Student: How does a binder grip a surface where acidic side chains lie beside small hydrophobic patches? Burying a charge without a partner is costly.

Tutor: That is the problem on this target, a Rieske family ferredoxin from Pseudomonadota. All structures and binding changes here are computed, not measured.

Student: The target is: MTDWIDVCEFDAIDDEDVRRFDHADKTYAIYRYEDKVYATDGLCTHEKIHLGDGLVMEHVIECPKHNGRFDIRDGRALGAPVCVNLRTWPARVHEGRVQLQPEES

The starting nanobody is: QVQLVESGGGLVQAGGSLRLSCAASGARGFRYLGTWFRQAPGKEREFVAAVTRSGSITTYLPSVKGRFTISRDNAKNTVYLQMSSLKPEDTAVYYCGGNVRYYSRSGPRADYWGQGTQVTVSS

Predicted complex (target, then binder):
């Protein structure tokens, strides 16, 4: 059973931007585009580079090394050099707060 | 609207050190890459260094690697360039770039620049 955990204020993530979020022994990337938020594994699947250092362009996150690209909505790898999808996690905005359903053990 | 203010330039003898700063004002500052470029008289502007938001990845022009260190302070919305072992060929106007993005095949590109800060290295 997975509860919603608090991440930050919605306005703490600027539009079309990303933030690193660590919880327990796992790291996540939390994205904002327009009025919605999304969450994926924090590390790029090609190399262990954190996507919180990446560039958000609409629903695309670009890794800062080798420019691998993923869709933030479903984690889909969008072409070379990346070929393995990111895992995604439920994320929402609730009463002005960004919340996440993280991985359970 | 973002304004960029470079500072820290000056005249220094070869082998000396300088620390450049670039403060960004306004929204969006240095959200992705913090960057430095330079332009010597009669030459095209060239990339010098870049640093990611967390500082996890730094990239340098080969001729300055090991002598220059880029860093940033996100709370102050400021990017730094620590220059040591300066040589006369480092003489240039140094610029930080705003709204920097990676473009395929071209490397980092900035949408706008500050007025720059002059670095002059004498022998």
């Amino acid at each position: 059973m997975t509860d919603w955990i608090d991440v930050c204020e919605f306005d703490a993530i600027d539009d079309e931007d990303v933030r690193r979020f660590d919880h327990a022994d796992k790291t996540y990337a939390i994205y904002r585009y327009e009025d919605k938020v999304y969450a994926t594994d924090g590390l790029c699947t090609h190399e262990k580079i954190h996507l919180g250092d990446g560039l958000v362009m609409e629903h695309v996150i670009e890794c800062p090394k080798h420019n691998g690209r993923f869709d933030i909505r479903d984690g889909r790898a969008l072409g070379a050099p990346v070929c393995v999808n990111l895992r995604t996690w439920p994320a929402r905005v609730h009463e002005g707060r960004v919340q996440l359903q993280p991985e359970e053990s | 609207q973002v304004q960029l203010v470079e500072s820290g330039g000056g005249l220094v003898q070869a082998g000396g050190s300088l620390r450049l700063s670039c403060a960004a004002s306004g929204a969006r500052g240095f959200r992705y890459l913090g960057t430095w470029f330079r332009q010597a008289p009669g030459k095209e502007r060239e990339f010098v260094a870049a640093v990611t938001r967390s500082g996890s990845i730094t990239t340098y022009l080969p001729s300055v690697k090991g002598r220059f260190t880029i860093s940033r302070d996100n709370a102050k919305n400021t990017v730094y360039l620590q220059m040591s072992s300066l040589k006369p060929e480092d003489t240039a106007v140094y610029y930080c770039g705003g709204n920097v993005r990676y473009y395929s095949r071209s490397g980092p590109r900035a949408d706008y620049w500050g007025q720059g800060t002059q670095v002059t290295v004498s022998s």

Numbering runs sequentially along each chain, without an antibody scheme. On the binder, the CDR1 loop spans our positions 28 to 33, CDR2 52 to 57, and CDR3 101 to 109.

The first variant has L33P, Y102W and Y103D. Only Y102 reaches the target, grazing its N67. Is binding preserved?

Tutor: No, it's predicted to fall. No reliable pose emerges, so contacts can't say why.

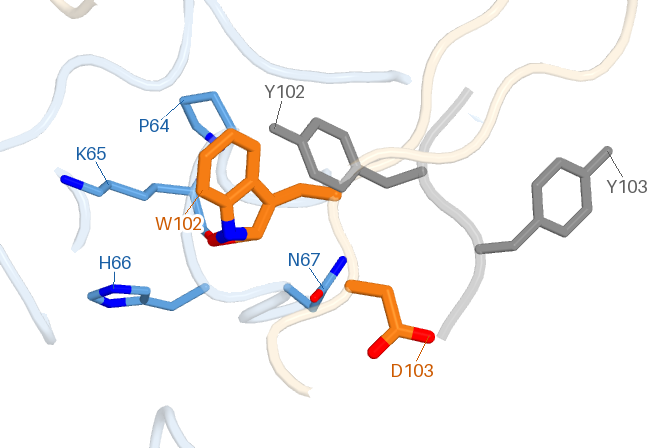
Y102W and Y103D near target K65 and N67, with old side chains gray, new ones orange and target residues blue. These views use one predicted model apiece and draw its polar contacts as dashes; the text goes by what most predictions agree on, which may be fewer bonds.

Student: Is a variant with L33P, T52I and Y102W going to bind worse? T52 rests against target D53 and P64.

Tutor: No, better, by prediction, and it becomes the baseline. I52 keeps those contacts, W102 lies against target K65, and P33 brushes P64. Binder R28 and R101 gain salt bridges to target E16 and E62, while Y32 loses its packing. Larger nonpolar surfaces may suit the proline and lysine's hydrocarbon stem, but no mutation is isolated.

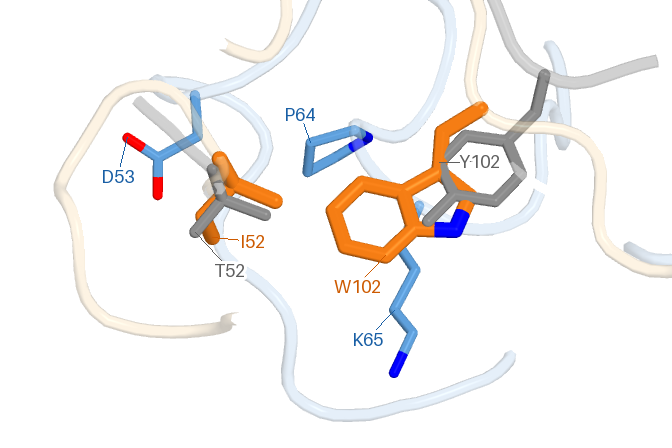
Y102W and T52I by target D53, P64 and K65, with the old binder overlaid on the new pose.

Student: Do W102Y, Y103S and G107E reduce affinity? W102 contacts target K65, Y103 now meets N67, and G107 has no steady partner.

Tutor: Yes, predicted affinity drops sharply, with no dependable pose. Shrinking both aromatics may cost packing.

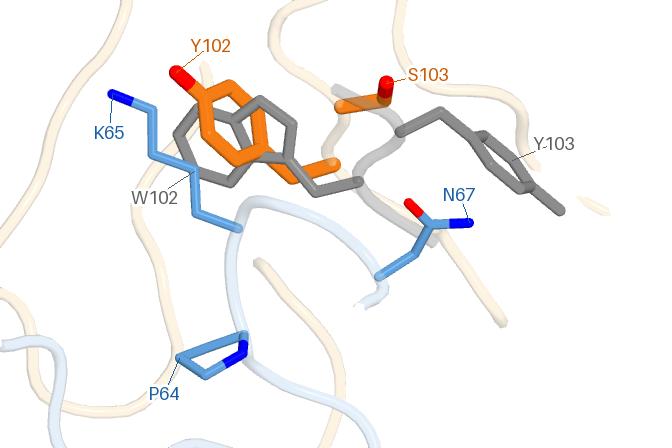
W102Y and Y103S overlaid on the baseline pose near target K65 and N67.

Student: Say whether P33Q, S54Q and R101H raise binding. P33 skims target P64, and S54 hydrogen-bonds to D53. R101 covers L55 and M57 and pairs with E62, though near positive R69.

Tutor: They don't; modelled binding is far lower, and placement is uncertain. Histidine lacks arginine's reach and steady charge, and glutamine may overfill serine's spot.

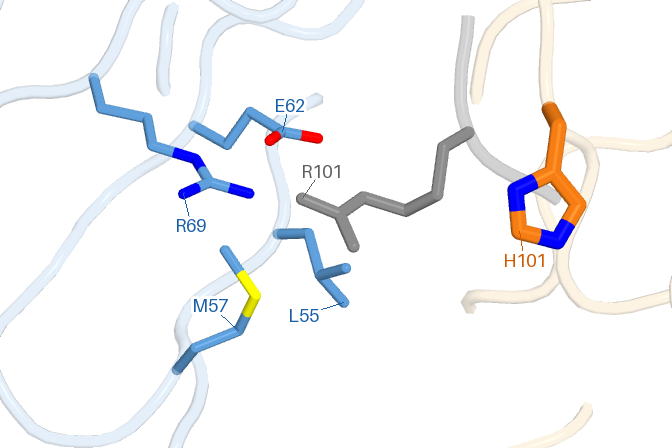
R101H overlaid on the baseline pose among target L55, M57, E62 and R69.

Student: Is binding preserved with I57G, Y103L and S104I? The old residues touch target I49, N67 and H66, respectively.

Tutor: No, it's predicted to be greatly reduced, without a credible pose. Glycine may loosen CDR2, or isoleucine may crowd CDR3.

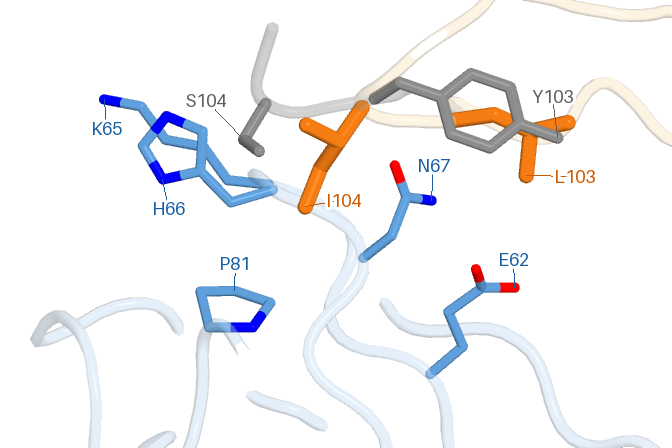
S104I and Y103L near target H66 and N67.

Student: Will R28P, R31L and I52L bind worse? R28 pairs with target E16, R31 with D14 and D17, and both hydrogen-bond to that stretch's backbone. I52 sits against D53 and P64.

Tutor: Yes, much worse in the model, which finds no convincing pose. Proline and leucine offer those acids no countercharge, a plausible cause.

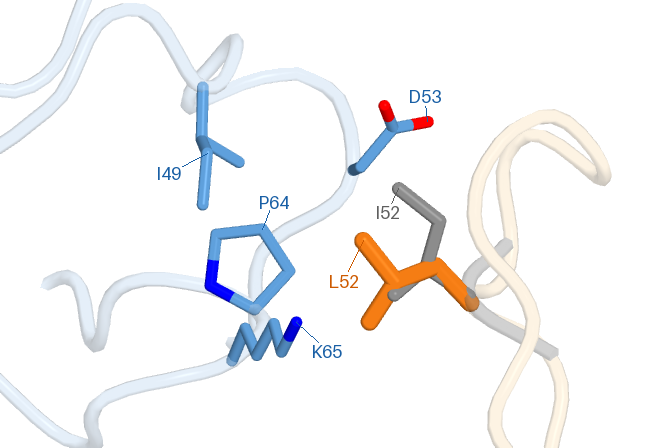
I52L overlaid on the baseline pose near target D53 and P64.

Student: Do I57E, W102F and R109K reduce affinity? I57 meets target I49, W102 meets K65, and R109 has no lasting contact.

Tutor: Yes, computed affinity falls steeply. E57 keeps I49 and adds a salt bridge to K65, F102's backbone hydrogen-bonds to N67, and K109 stays unengaged. Target H66 passes from binder S104 to Y103. The new bonds may not repay losing tryptophan's packing against K65.

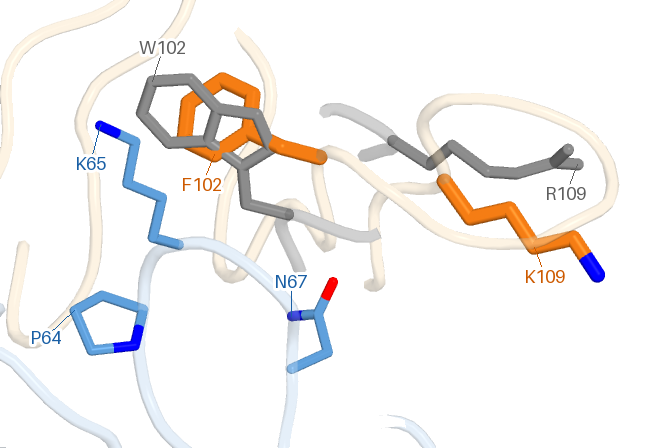
W102F and R109K with target P64, K65 and N67.

Student: Say whether R31S, R53L and W102D raise binding. Both arginines pair with target D17, R53 also leans on D53, and W102 covers K65.

Tutor: They don't; they lower it greatly in the prediction, leaving the pose unresolved. Removing positive charges while adding a negative one probably suits this acidic surface badly.

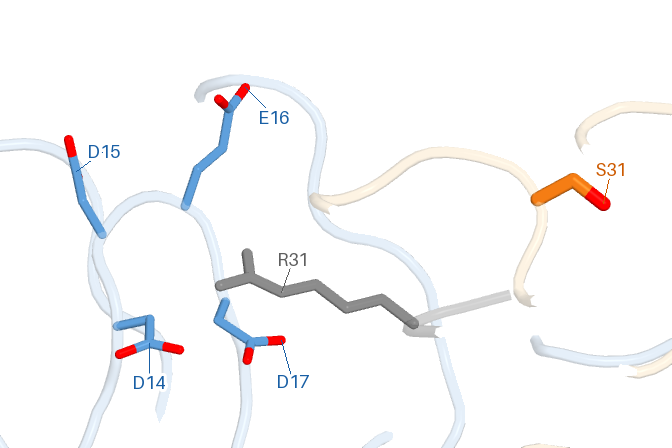
R31S overlaid on the baseline pose beside target D14 through D17.

Student: Is binding preserved with R31Y, I52R and R101V? The old arginines pair with target D14, D17 and E62; I52 contacts D53 and P64.

Tutor: No, a large loss is predicted, with no trustworthy pose. An arginine at 52 is unlikely to replace salt bridges made elsewhere.

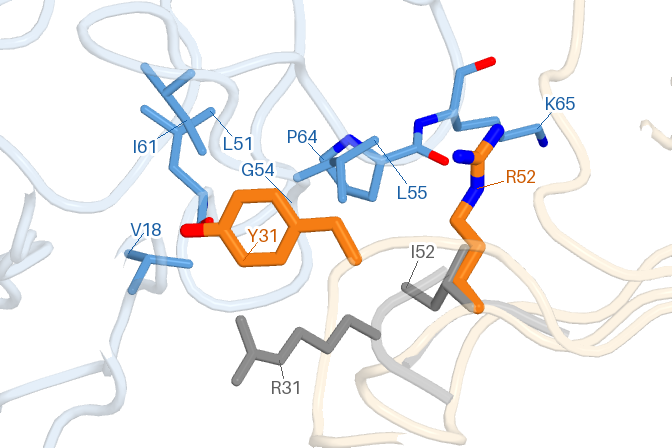
R31Y and I52R overlaid on the baseline pose near target V18, L55 and P64.

Student: Will R28Y, W102R and G107E bind worse? R28 pairs with target E16, W102 rests on K65, and G107 is free.

Tutor: Yes, far worse as modelled, and no pose is secure. The E16 pairing is forfeited, and R102 might repel K65.

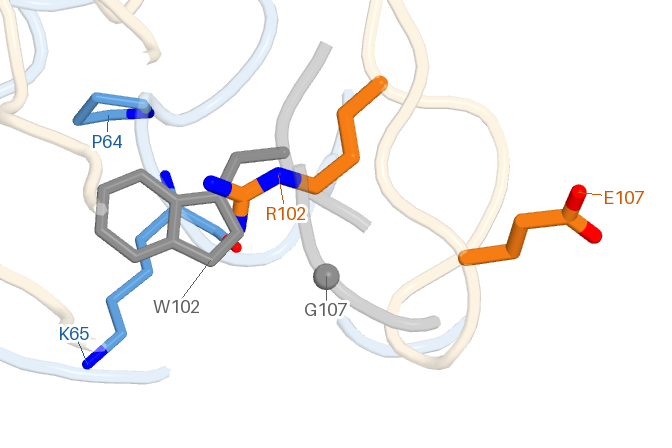
W102R and G107E overlaid on the baseline pose near target P64 and K65.

Student: Do I52G, I57V and Y103W reduce affinity? I52 touches target D53 and P64, I57 touches I49, and Y103 touches N67.

Tutor: Yes, expected affinity plunges, with no clear placement. Trimming both isoleucines could leave a gap under CDR2.

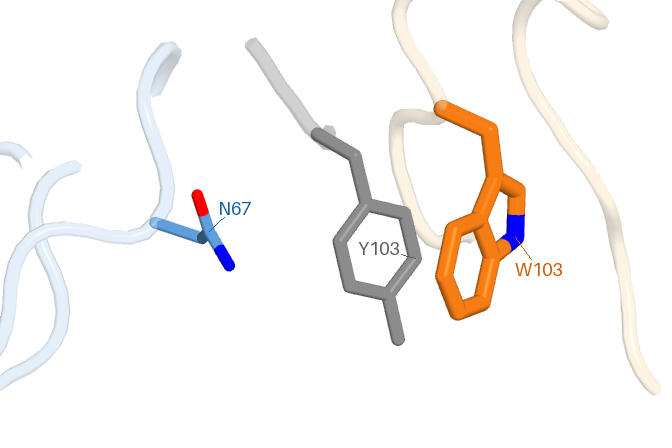
Y103W overlaid on the baseline pose by target N67.

Student: Say whether R28K, S56N and Y103A raise binding. R28 bonds to target E16's side chain and backbone, S56 grazes D53, and Y103 meets N67.

Tutor: They don't; predicted binding is lower. K28 only brushes D15 and E16, N56 has no steady partner, A103 skims K65 and N67, and binder I57 leaves I49. Lysine keeps the charge but perhaps not arginine's bonding geometry.

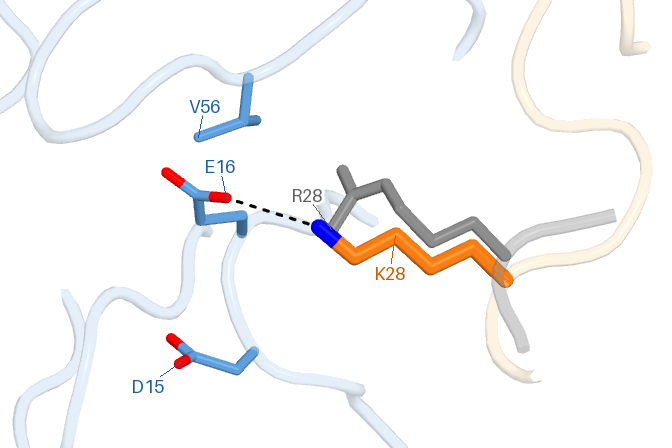
R28K near target D15 and E16.

Student: Is binding preserved with R31K, R101F and S104A? R31 pairs with target D14 and D17, R101 spans L55, M57 and E62, and S104 touches H66.

Tutor: No, computed binding is far weaker, and the pose is doubtful. Lysine may not reproduce R31's network, and phenylalanine cannot pair with E62.

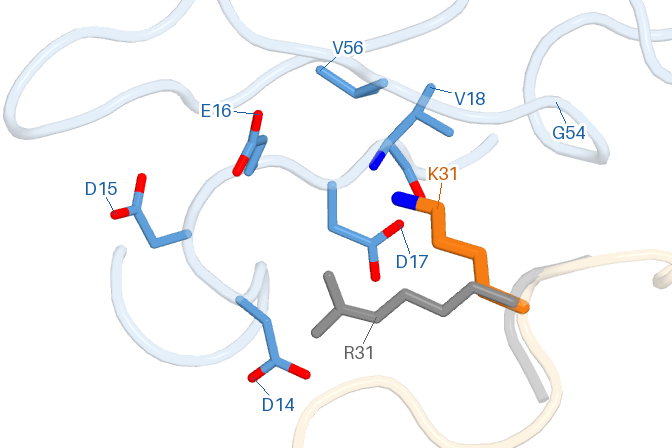
R31K overlaid on the baseline pose near target D14 through D17.

Student: Will G29S, I57T and Y103D bind worse? G29 has no regular partner, I57 contacts target I49, and Y103 contacts N67.

Tutor: No, they're predicted to bind better, giving a new baseline. S29 stays unengaged, T57 grazes K65, and D103 grazes N67. Binder Y32 regains L55 and I52 reaches I49, so the loops may seat better, though the contacts don't single out a cause. Y103D also appeared in the first variant, so it is not enough to guarantee a gain.

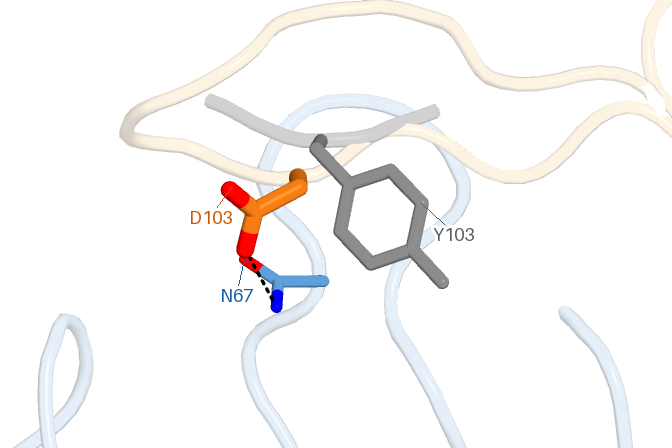
Y103D beside target N67.

Student: Do Y32M, S56L and S104F reduce affinity? Y32 lies on target L55, S56 brushes D53, and S104's backbone now hydrogen-bonds to N67.

Tutor: Yes, heavily in the prediction, and no firm pose appears. Bulky nonpolar groups may fit poorly where serines adjoin polar residues.

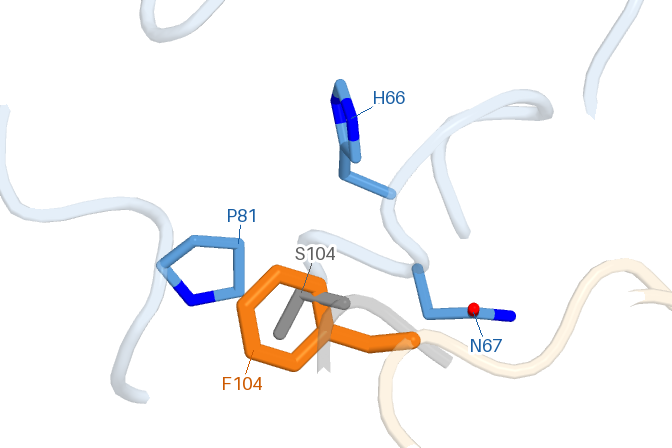
S104F near target H66, N67 and P81.

Student: Say whether R31S, Y32W and R53Y raise binding. Both arginines pair with target D17, and Y32 meets L55.

Tutor: They don't; modelled binding falls a long way, with no settled pose. D17 loses both partners, which extra aromatic surface probably can't offset.

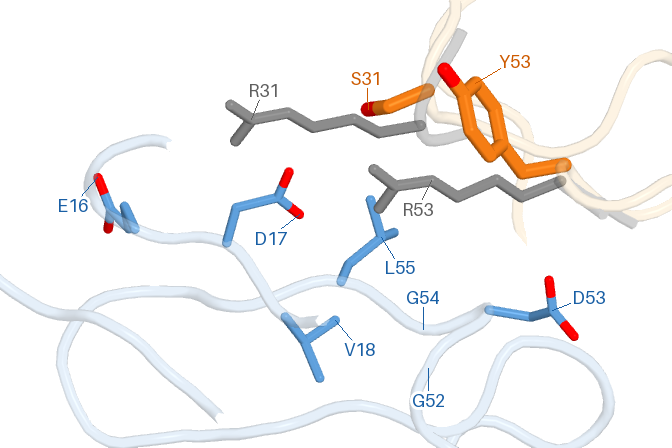
R31S and R53Y overlaid on the baseline pose near target D17 and D53.

Student: Is binding preserved with Y32L, R101N and S104T? Y32 and R101 share target L55, R101 also engages M57 and E62, and S104 bonds to N67.

Tutor: No, it's predicted to be much reduced. The nanobody adopts another pose, with N101 against target D22 and neither L32 nor T104 in steady contact. Losing the hold around L55 and E62 may let it shift.

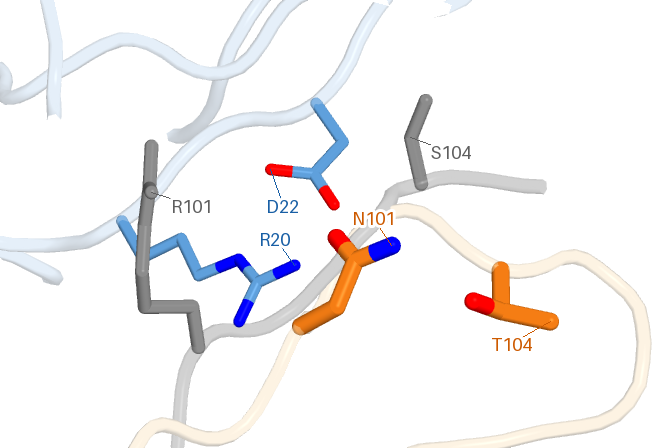
R101N and S104T near target R20 and D22, with the old binder overlaid on the new pose.

Student: Will R31Y, R53N and D103S bind worse? The arginines converge on target D17, and D103 lightly touches N67.

Tutor: Yes, far worse by prediction, without a reliable pose. Again, neutral replacements probably leave D17 unsatisfied.

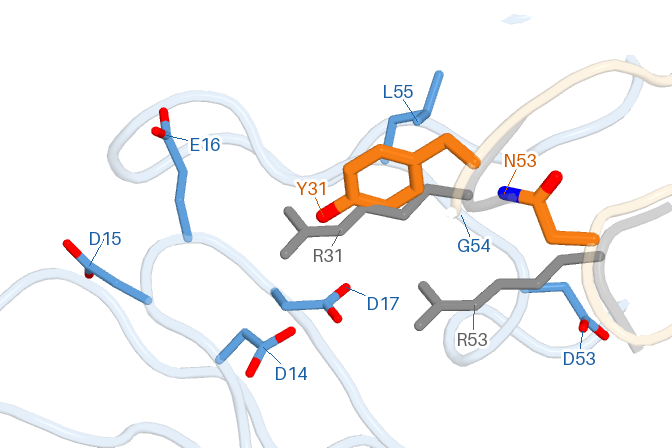
R31Y and R53N overlaid on the baseline pose near target D14, D17 and D53.

Student: Which design comes out best?

Tutor: The one carrying G29S, L33P, T52I, I57T, Y102W and Y103D. It is predicted to bind far better than the start, with moderate confidence in its interface.

Its sequence is: QVQLVESGGGLVQAGGSLRLSCAASGARSFRYPGTWFRQAPGKEREFVAAVIRSGSTTTYLPSVKGRFTISRDNAKNTVYLQMSSLKPEDTAVYYCGGNVRWDSRSGPRADYWGQGTQVTVSS

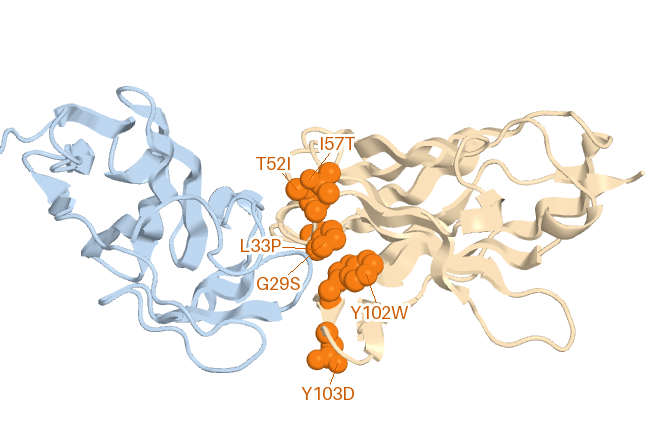
The final complex, target pale blue and binder pale orange, with changed side chains as orange spheres.

Student: So what does this target want?

Tutor: The predictions favor arginines facing its acids: binder R28 at E16, R31 at D14 and D17, R53 at D17, and R101 at E62, also covering L55 and M57. They favor packing from binder Y32 on L55, I52 on I49 and D53, and W102 on K65. Small serines suit 54 and 104, hydrogen-bonding to target D53 and N67, while 57 and 103 can accept smaller polar residues.

They disfavor replacing those arginines, even with lysine, exchanging W102, or enlarging those serines. Because the mutations came in groups, each preference remains an inference.